The target is a ChsH2 C-terminal OB-fold domain-containing protein, possibly represented here by a single domain. Its site combines several strands with loops that carry cysteines and charged side chains.

Target sequence: MASFEAFACGGCKSLFARRHICCRRCGTPTVLPISLSGRGTLTSFTTIRVPPTVFLGQDPYDIAVIDLDEGLRVTARLMVPEGREAAIGDPAIFDEMLSYGPVFRLI

The binder is an antibody Fv, numbered sequentially along each chain: VH: EVQLVESGGGLVQPGGSLRLSCAASGFTIGSAWMNWVRQAPGKGLEWVGEINLNTNYRTTHYAESVKGRFTISRDDSKNSLYLQMNSLKTEDTAVYYCARLVVSRRSSGSVEQYMDPWGQGTTVTVSS VL: DIVMTQTPLSLSVTPGQPASISCKSSQSLLARDGTAFLNWVLQKPGQSPQRLIYEGSNLASGVPDRFSGSGSGTDFTLKISRVEAEDVGVYYCMQFLQSLTFGQGTKLEIK

Co-folded model of the target and the binder:
């Protein structure tokens, strides 16, 4: 299982997906890299459906907002297993980081 | 539900050592900043120290009154937090609590931050 | 270190009457997003502390709405609109902008 790499303020403990010189919530200059579990829950999602003529047979795909267990919120591609429907509150796990963003899998 | 249970308290002589344990259930202890807080008899709450949620490098910080004598550690496989107390002094006599610091983002986008749960505490008495 | 000062340190209230507790910090607890790095916790007799109000004004889940918190910056107030017997205990404010510090506590009793 790949861990989700993030950053934390050493003072107020706020989490960030990107590095900052100073904490954007409290201003403290102690923002440090951390590794998170990659576990979280769906807060929202949108299914993208491709028009059928040229792309018949293409699977729909989902974009989701995931609340990680540690409190960081991320926007990611969501992989939903065949025969299952995503619902708000469903658990998800980080799968991999791609060039255009993170991918999570519904579990 | 989420719960923390401390153990390991007892009577010890000045200069002695004691190790406290804090077992977590209902959440993964490594997913949160964990803290020790103590309360001397008839006194208020005093922060003892913290351990971060980073799986690669575990950073700890301590109150000046305990720095160099107390060590916080975490065992993720046992879902447990520890406080190793060395060179104990009579002023270390207290009830010791472990507590989780929650940091999360609500649907509005603002950050929620609070301490929950607290354990029930374990009593340490340092006396001749 | 951020010093937290509570007043009063002791409060005796007739049931059904309001109560008010003040907490002052030695420096601003205001975050850049407008929230406050301040919590209120209640320690009932013989129990561990429990969360009451977070970020200065938000009621924790399960807390009766007769409790409220207000203030910002350095001055914060906890109010109970109608005190009940179950409200007895010691109330602490605490800051989490830096290493945690607590107020001295306010003991609430029923007269």
């Amino acid at each position: 299982m790949a861990s989700f790499e993030a950053f934390a303020c050493g003072g107020c403990k706020s989490l960030f997906a990107r590095r900052h010189i100073c904490c954007r919530r409290c201003g403290t200059p102690t923002v440090l890299p951390i590794s998170l579990s990659g576990r979280g829950t769906l807060t929202s999602f949108t299914t993208i459906r491709v028009p059928p003529t040229v792309f018949l047979g293409q699977d729909p795909y989902d974009i989701a907002v995931i609340d990680l267990d540690e409190g960081l919120r991320v926007t990611a591609r969501l992989m939903v297993p065949e025969g299952r429907e995503a619902a708000i509150g469903d658990p998800a796990i980080f799968d991999e980081m791609l060039s255009y963003g993170p991918v999570f899998r519904l579990i | 539900e989420v719960q923390l249970v401390e153990s390991g308290g007892g009577l010890v002589q000045p200069g002695g050592s004691l190790r406290l344990s804090c077992a977590a259930s209902g959440f993964t202890i490594g997913s949160a900043w964990m803290n020790w807080v103590r309360q001397a008899p008839g006194k208020g709450l005093e922060w003892v120290g913290e351990i971060n949620l980073n799986t690669n490098y575990r950073t700890t910080h301590y109150a000046e009154s305990v720095k160099g004598r107390f060590t916080i550690s975490r065992d993720d496989s046992k879902n447990s937090l520890y406080l190793q107390m060395n060179s104990l002094k009579t002023e270390d006599t207290a009830v010791y609590y472990c507590a989780r610091l929650v940091v999360s983002r609500r649907s509005s986008g603002s950050v929620e931050q609070y301490m929950d749960p607290w354990g029930q505490g374990t009593t340490v008495t340092v006396s001749s | 270190d951020i010093v937290m000062t509570q007043t009063p340190l002791s409060l005796s209230v007739t049931p059904g009457q309001p109560a008010s507790i003040s907490c002052k910090s030695s420096q601003s607890l205001l975050a850049r997003d407008g929230t406050a790095f301040l919590n209120w916790v209640l320690q009932k007799p013989g129990q561990s502390p429990q969360r009451l109000i977070y970020e200065g004004s938000n009621l924790a889940s399960g807390v009766p709405d007769r409790f409220s918190g207000s203030g910002s910056g350095t001055d914060f107030t906890l109010k109970i609109s109608r005190v009940e017997a179950e409200d007895v205990g010691v109330y602490y404010c605490m800051q989490f902008l830096q290493s945690l510090t607590f107020g001295q506590g306010t003991k609430l009793e029923i007269k």

At the outset, target K13 lies against VH W33, L101 and V103 and pairs with VH E50. Target R25 is surrounded by VH V111 and Q113 and several VL residues, while CDR-H2 meets target I34 and S35. Every structure and outcome described here is computed, and none is measured.

## Variant 1: VL 55

Substituting E to R at position 55 of VL is computed to be strongly unfavorable. The glutamate forms a salt bridge with target R25, so the reversal probably replaces attraction with repulsion. The variant cannot be placed reliably on the target.

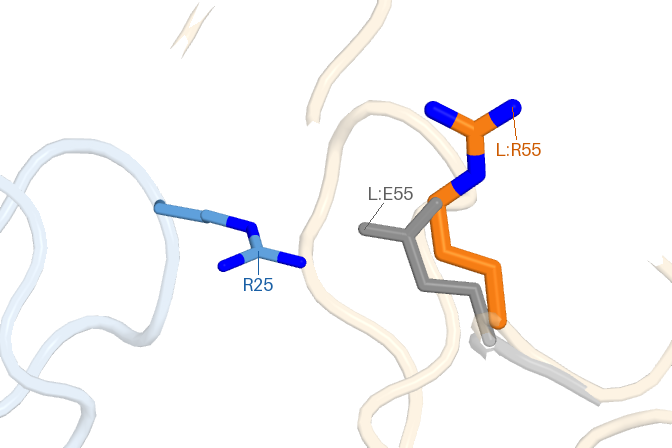
VL E to R at position 55 is overlaid on the earlier pose near target R25, with the old side chain gray, the new orange and the target blue. Only one of the repeated predictions is pictured each time, with dashes for its possible hydrogen bonds; the text follows the consensus of the predictions, so the two can differ.

## Variant 2: VH 33 and 105

With W to L at position 33 and R to P at position 105, both in VH, the design ranks far lower and its pose is uncertain. Leucine offers target K13 less surface than tryptophan, and proline may disturb the backbone hydrogen bond to target R73. Either could be responsible.

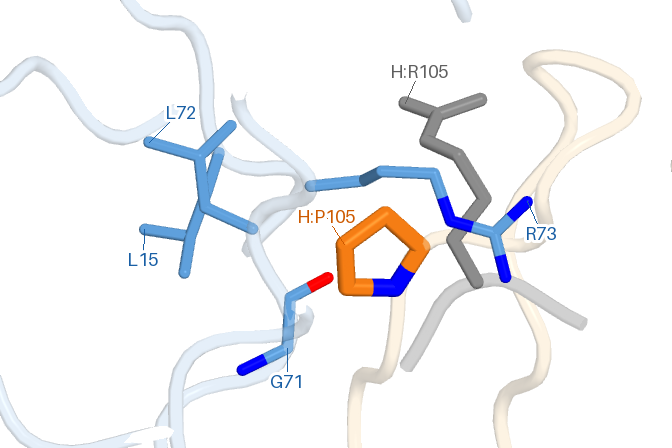
VH R to P at position 105 is overlaid on the earlier pose beside target L15 and G71 to R73.

## Variant 3: VH 53 and VL 32

Combining L to D at position 53 of VH with R to K at position 32 of VL is heavily disfavored by the calculation. No dependable complex emerges. Aspartate would bring a negative charge where leucine rests against target I34 and acidic E70, plausibly a greater disturbance than lysine beside target R25.

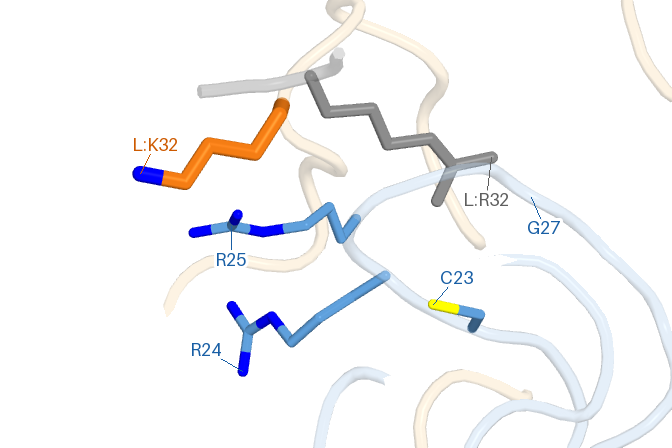
VL R to K at position 32 is shown with target C23, R24, R25 and G27.

## Variant 4: VH 31 and 33

The VH pair S to D at position 31 and W to F at position 33 underperforms badly in silico, leaving the pose unresolved. The serine lies against target D69 and E70, which may repel aspartate, and the smaller ring may cover target K13 less well.

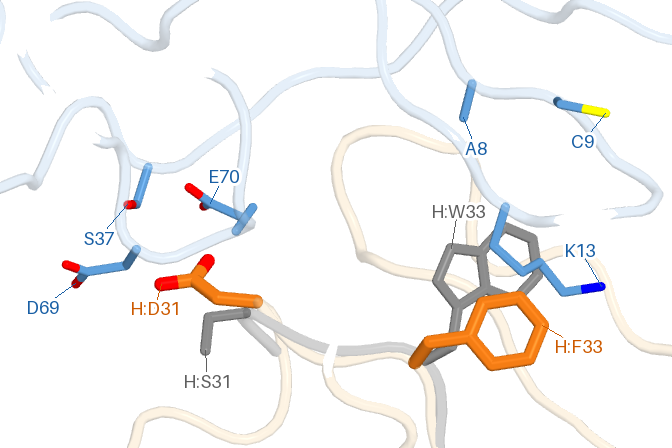
VH S to D at position 31 and W to F at position 33 are overlaid on the earlier pose near target K13, D69 and E70.

## Variant 5: VH 105

Changing R to H at position 105 of VH ranks higher and gives the new working design. Histidine keeps the backbone hydrogen bond to target R73, adds packing against target S14 and L15, and hydrogen bonds to the backbones of target L15 and G71. The compact ring seems to fit these strands better than a long cation near R73.

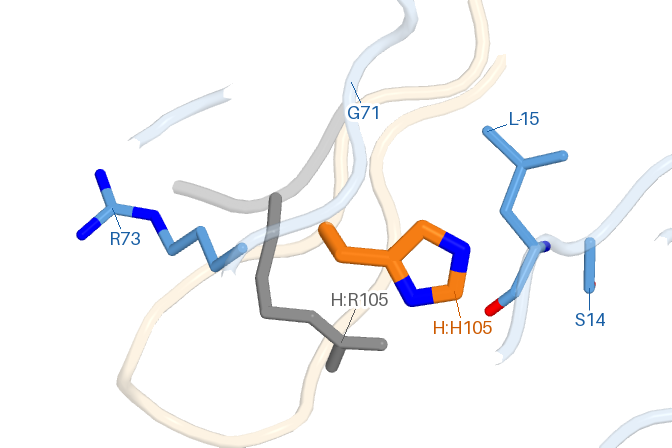
VH R to H at position 105 is shown with target S14, L15, G71 and R73.

## Variant 6: VH 53

The calculation disfavors L to Y at position 53 of VH. Tyrosine retains target I34 and reaches L15 and L36, but gives up E70. Elsewhere, VL D33 loses its salt bridge with target R25 and VL L97 its backbone bond with target C12, suggesting that the bulky ring shifts the Fv.

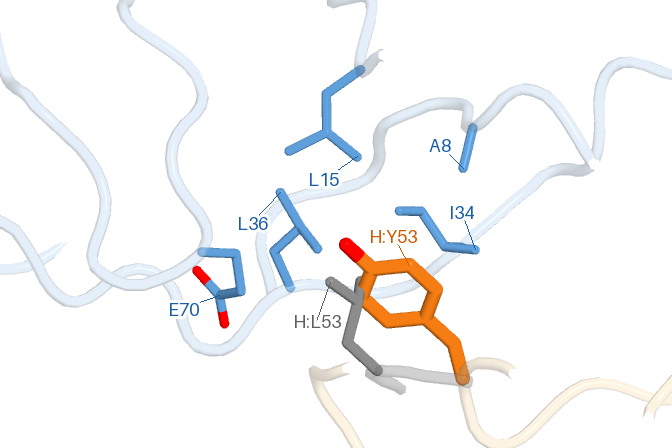
VH L to Y at position 53 is shown with target L15, I34, L36 and E70.

## Variant 7: VH 113 and VL 32

Together, Q to M at position 113 of VH and R to V at position 32 of VL rank far lower, with no trustworthy pose. Methionine cannot reproduce glutamine's side-chain hydrogen bonding to target R25 and the C12 backbone. Branched valine might also strain the VL loop's backbone bond with R25.

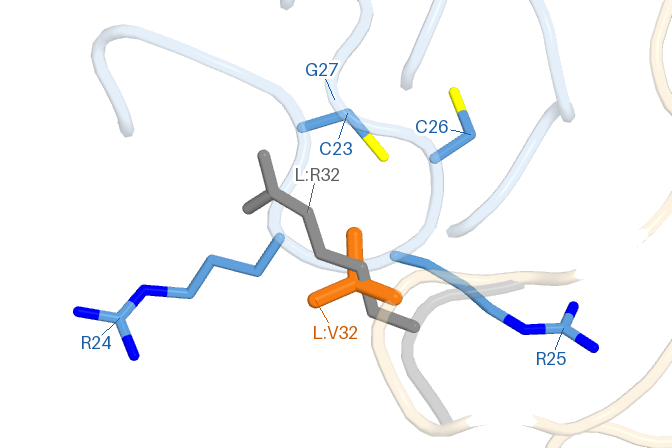
VL R to V at position 32 is shown beside target C23 to G27.

## Variant 8: VH 103 and 104

A variant with V to Y at position 103 and S to R at position 104, both in VH, outperforms the working design in silico and replaces it. Whereas valine touches target K13, tyrosine lies against target S14, L15 and G71 and hydrogen bonds to the L15 backbone. VH H105 cedes its S14 and L15 contacts and settles against target R73. Position 104 only grazes target G71 before and after, so tyrosine is the likelier contributor, although it is not tested alone.

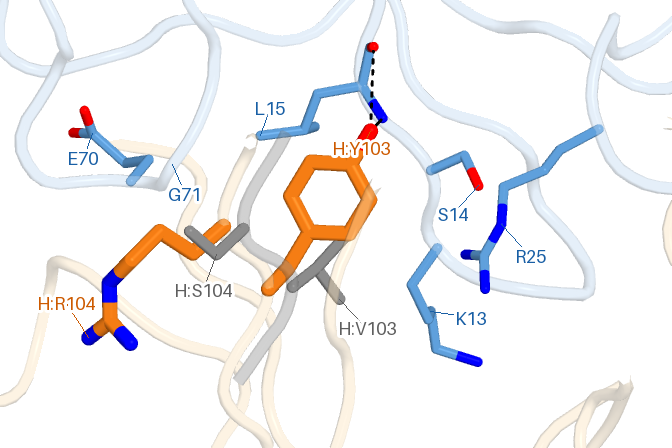
VH V to Y at position 103 and S to R at position 104 are shown with target K13, S14, L15 and G71.

## Variant 9: VH 50

On its own, E to Q at position 50 of VH is computed to be unfavorable. The salt bridge with target K13 becomes a hydrogen bond, and VH T55 loses its backbone bond with target S35. Because the two side chains are similar in size, charge probably makes the difference.

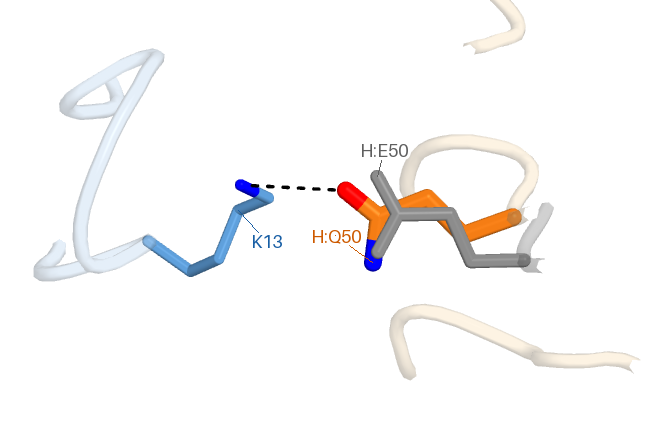
VH E to Q at position 50 is shown with target K13.

## Variant 10: VH 105 and VL 32

Pairing H to R at position 105 of VH with R to K at position 32 of VL ranks lower. Lysine preserves the contacts with target R25. Arginine keeps the backbone bond with target G71 but loses the packing on L72 and R73, in line with the earlier preference for histidine.

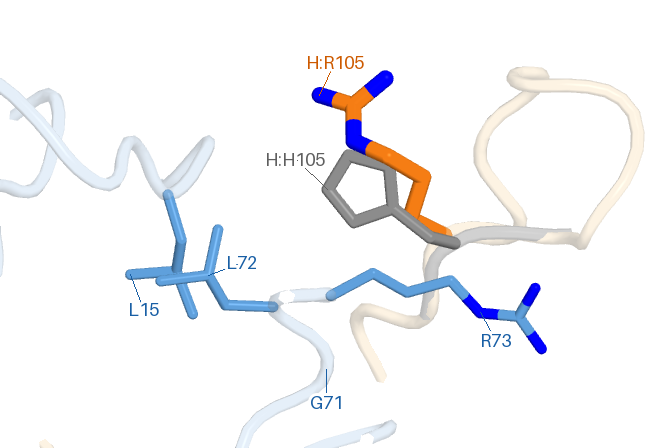
VH H to R at position 105 is shown with target L15 and G71 to R73.

## Variant 11: VH 54 and VL 97

The calculation strongly disfavors N to P at position 54 of VH together with L to Y at position 97 of VL. Proline largely withdraws from target I34, and VH T55 and N56 lose their hydrogen bonds to target S35, perhaps through loop distortion. Tyrosine stays against target C26 but trades a backbone bond with C12 for a hydrogen bond to C26. New contacts, including one from VH S31 to target E70, apparently do not compensate.

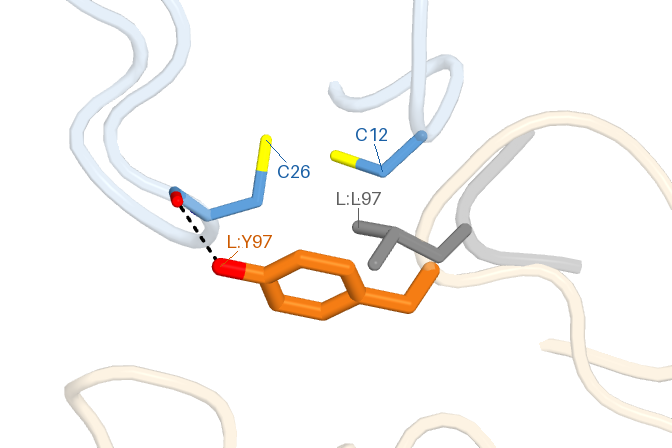
VL L to Y at position 97 is shown with target C12 and C26.

## Variant 12: VH 33 and 53

In VH, W to L at position 33 with L to I at position 53 greatly underperforms in silico, and no clear pose is obtained. Both substitutions stay hydrophobic, so size against target K13 or shape against target I34 and E70 may matter. Every variant lacking VH W33 ranks far lower, though each carries a second substitution.

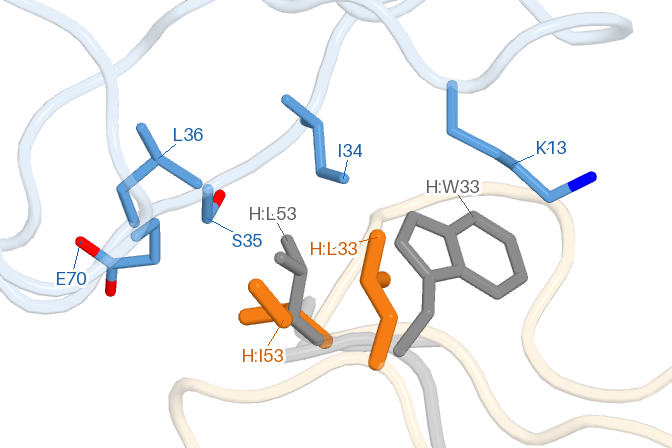
VH W to L at position 33 and L to I at position 53 are overlaid on the earlier pose near target K13, I34 and E70.

## Variant 13: VH 105 and VL 33

Introducing H to Q at position 105 of VH and D to I at position 33 of VL is computed to be favorable, and both enter the working design. Glutamine keeps the contacts with target G71, L72 and R73 and adds hydrogen bonds to the L15 and R73 backbones, a role suited to a flexible amide. The VL aspartate by now only brushes target R25, and isoleucine makes no lasting contact. The two contributions are not separated.

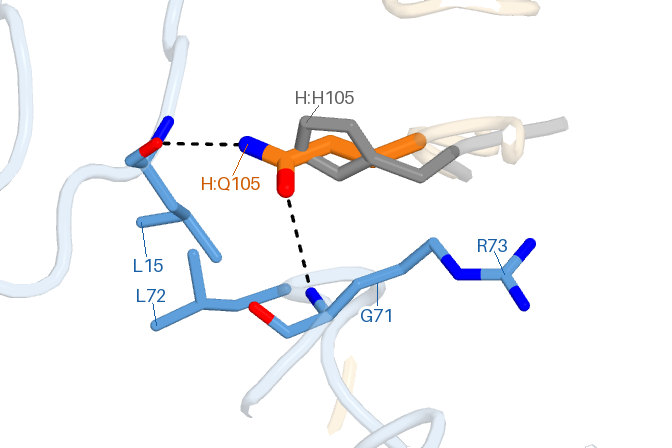
VH H to Q at position 105 is shown with target L15 and G71 to R73.

## Variant 14: VH 105 and VL 32

With Q to E at position 105 of VH and R to A at position 32 of VL, the rank is about level, and neither is retained. Glutamate loses the bond to target L15, while VH R104 gains a possibly offsetting salt bridge with target D67. Alanine keeps both the packing and the backbone bond with target R25, suggesting that a long side chain is dispensable there.

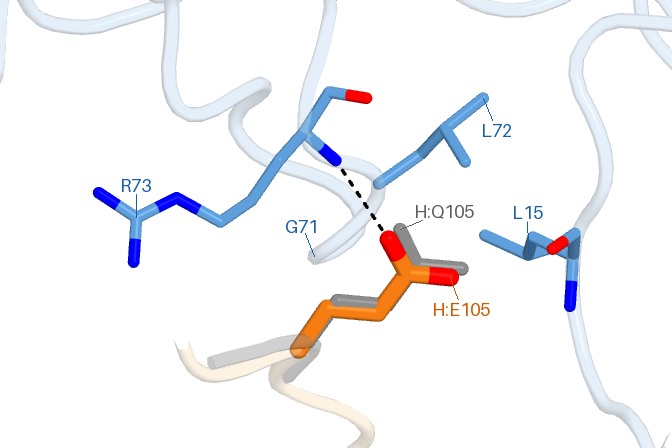
VH Q to E at position 105 is shown with target L15 and G71 to R73.

## Variant 15: VH 53 and 104

The VH substitutions L to H at position 53 and R to H at position 104 rank far lower and yield no reliable complex. Since position 104 has little contact with the target, the likelier cause is a polar ring replacing leucine against target I34.

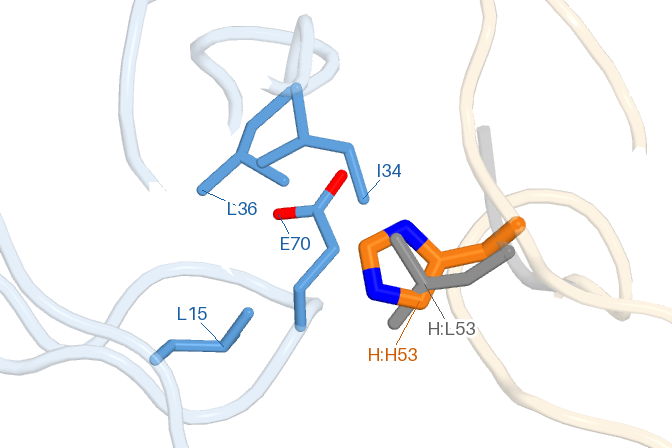
VH L to H at position 53 is overlaid on the earlier pose near target L15, I34, L36 and E70.

## Variant 16: VH 56

Substituting N to D at position 56 of VH is computed to be roughly neutral, and the working design stands. Asparagine only skims target S35, and aspartate has no stable partner, as might be expected at the interface edge. VL R32 gains contact with target R24, while VH N54 loses contact with target I34.

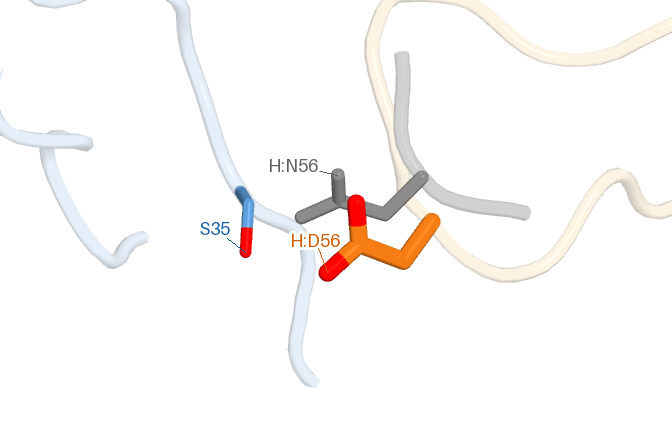
VH N to D at position 56 is shown with target S35.

## The resulting design

Variant 13 is the best design overall and ranks far higher than the start, with a confidently predicted interface. It carries VH Y103, R104 and Q105 and VL I33.

Final sequence: VH: EVQLVESGGGLVQPGGSLRLSCAASGFTIGSAWMNWVRQAPGKGLEWVGEINLNTNYRTTHYAESVKGRFTISRDDSKNSLYLQMNSLKTEDTAVYYCARLVYRQRSSGSVEQYMDPWGQGTTVTVSS VL: DIVMTQTPLSLSVTPGQPASISCKSSQSLLARIGTAFLNWVLQKPGQSPQRLIYEGSNLASGVPDRFSGSGSGTDFTLKISRVEAEDVGVYYCMQFLQSLTFGQGTKLEIK

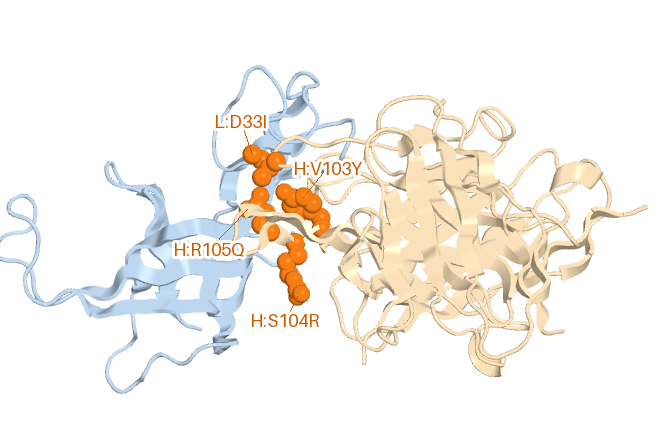
The final complex is shown with the target pale blue, the binder pale orange and side chains that differ from the start as orange spheres.

The predictions favor a CDR-H3 that packs along the target strands at S14 to L15 and G71 to R73 and hydrogen bonds to their backbones, with tyrosine at VH 103 and glutamine, rather than arginine, at VH 105. Around target K13, they favor a negative charge at VH 50 and probably a large aromatic at VH 33. Against target I34, leucine is the best side chain tried at VH 53.

The target loops bearing C12, R25 and C26 are held by polar VH Q113, the backbone of VL 32, and hydrophobic VH V111, VL F37 and VL L97. VL 33 and VH 56 appear more tolerant. The calculations argue against a positive charge at VL 55, a neutral amide at VH 50 and a bulky ring at VH 53. From paired substitutions only, they also caution against proline in the contacting loops, acids facing target D69 and E70, and loss of hydrogen bonding at VH 113.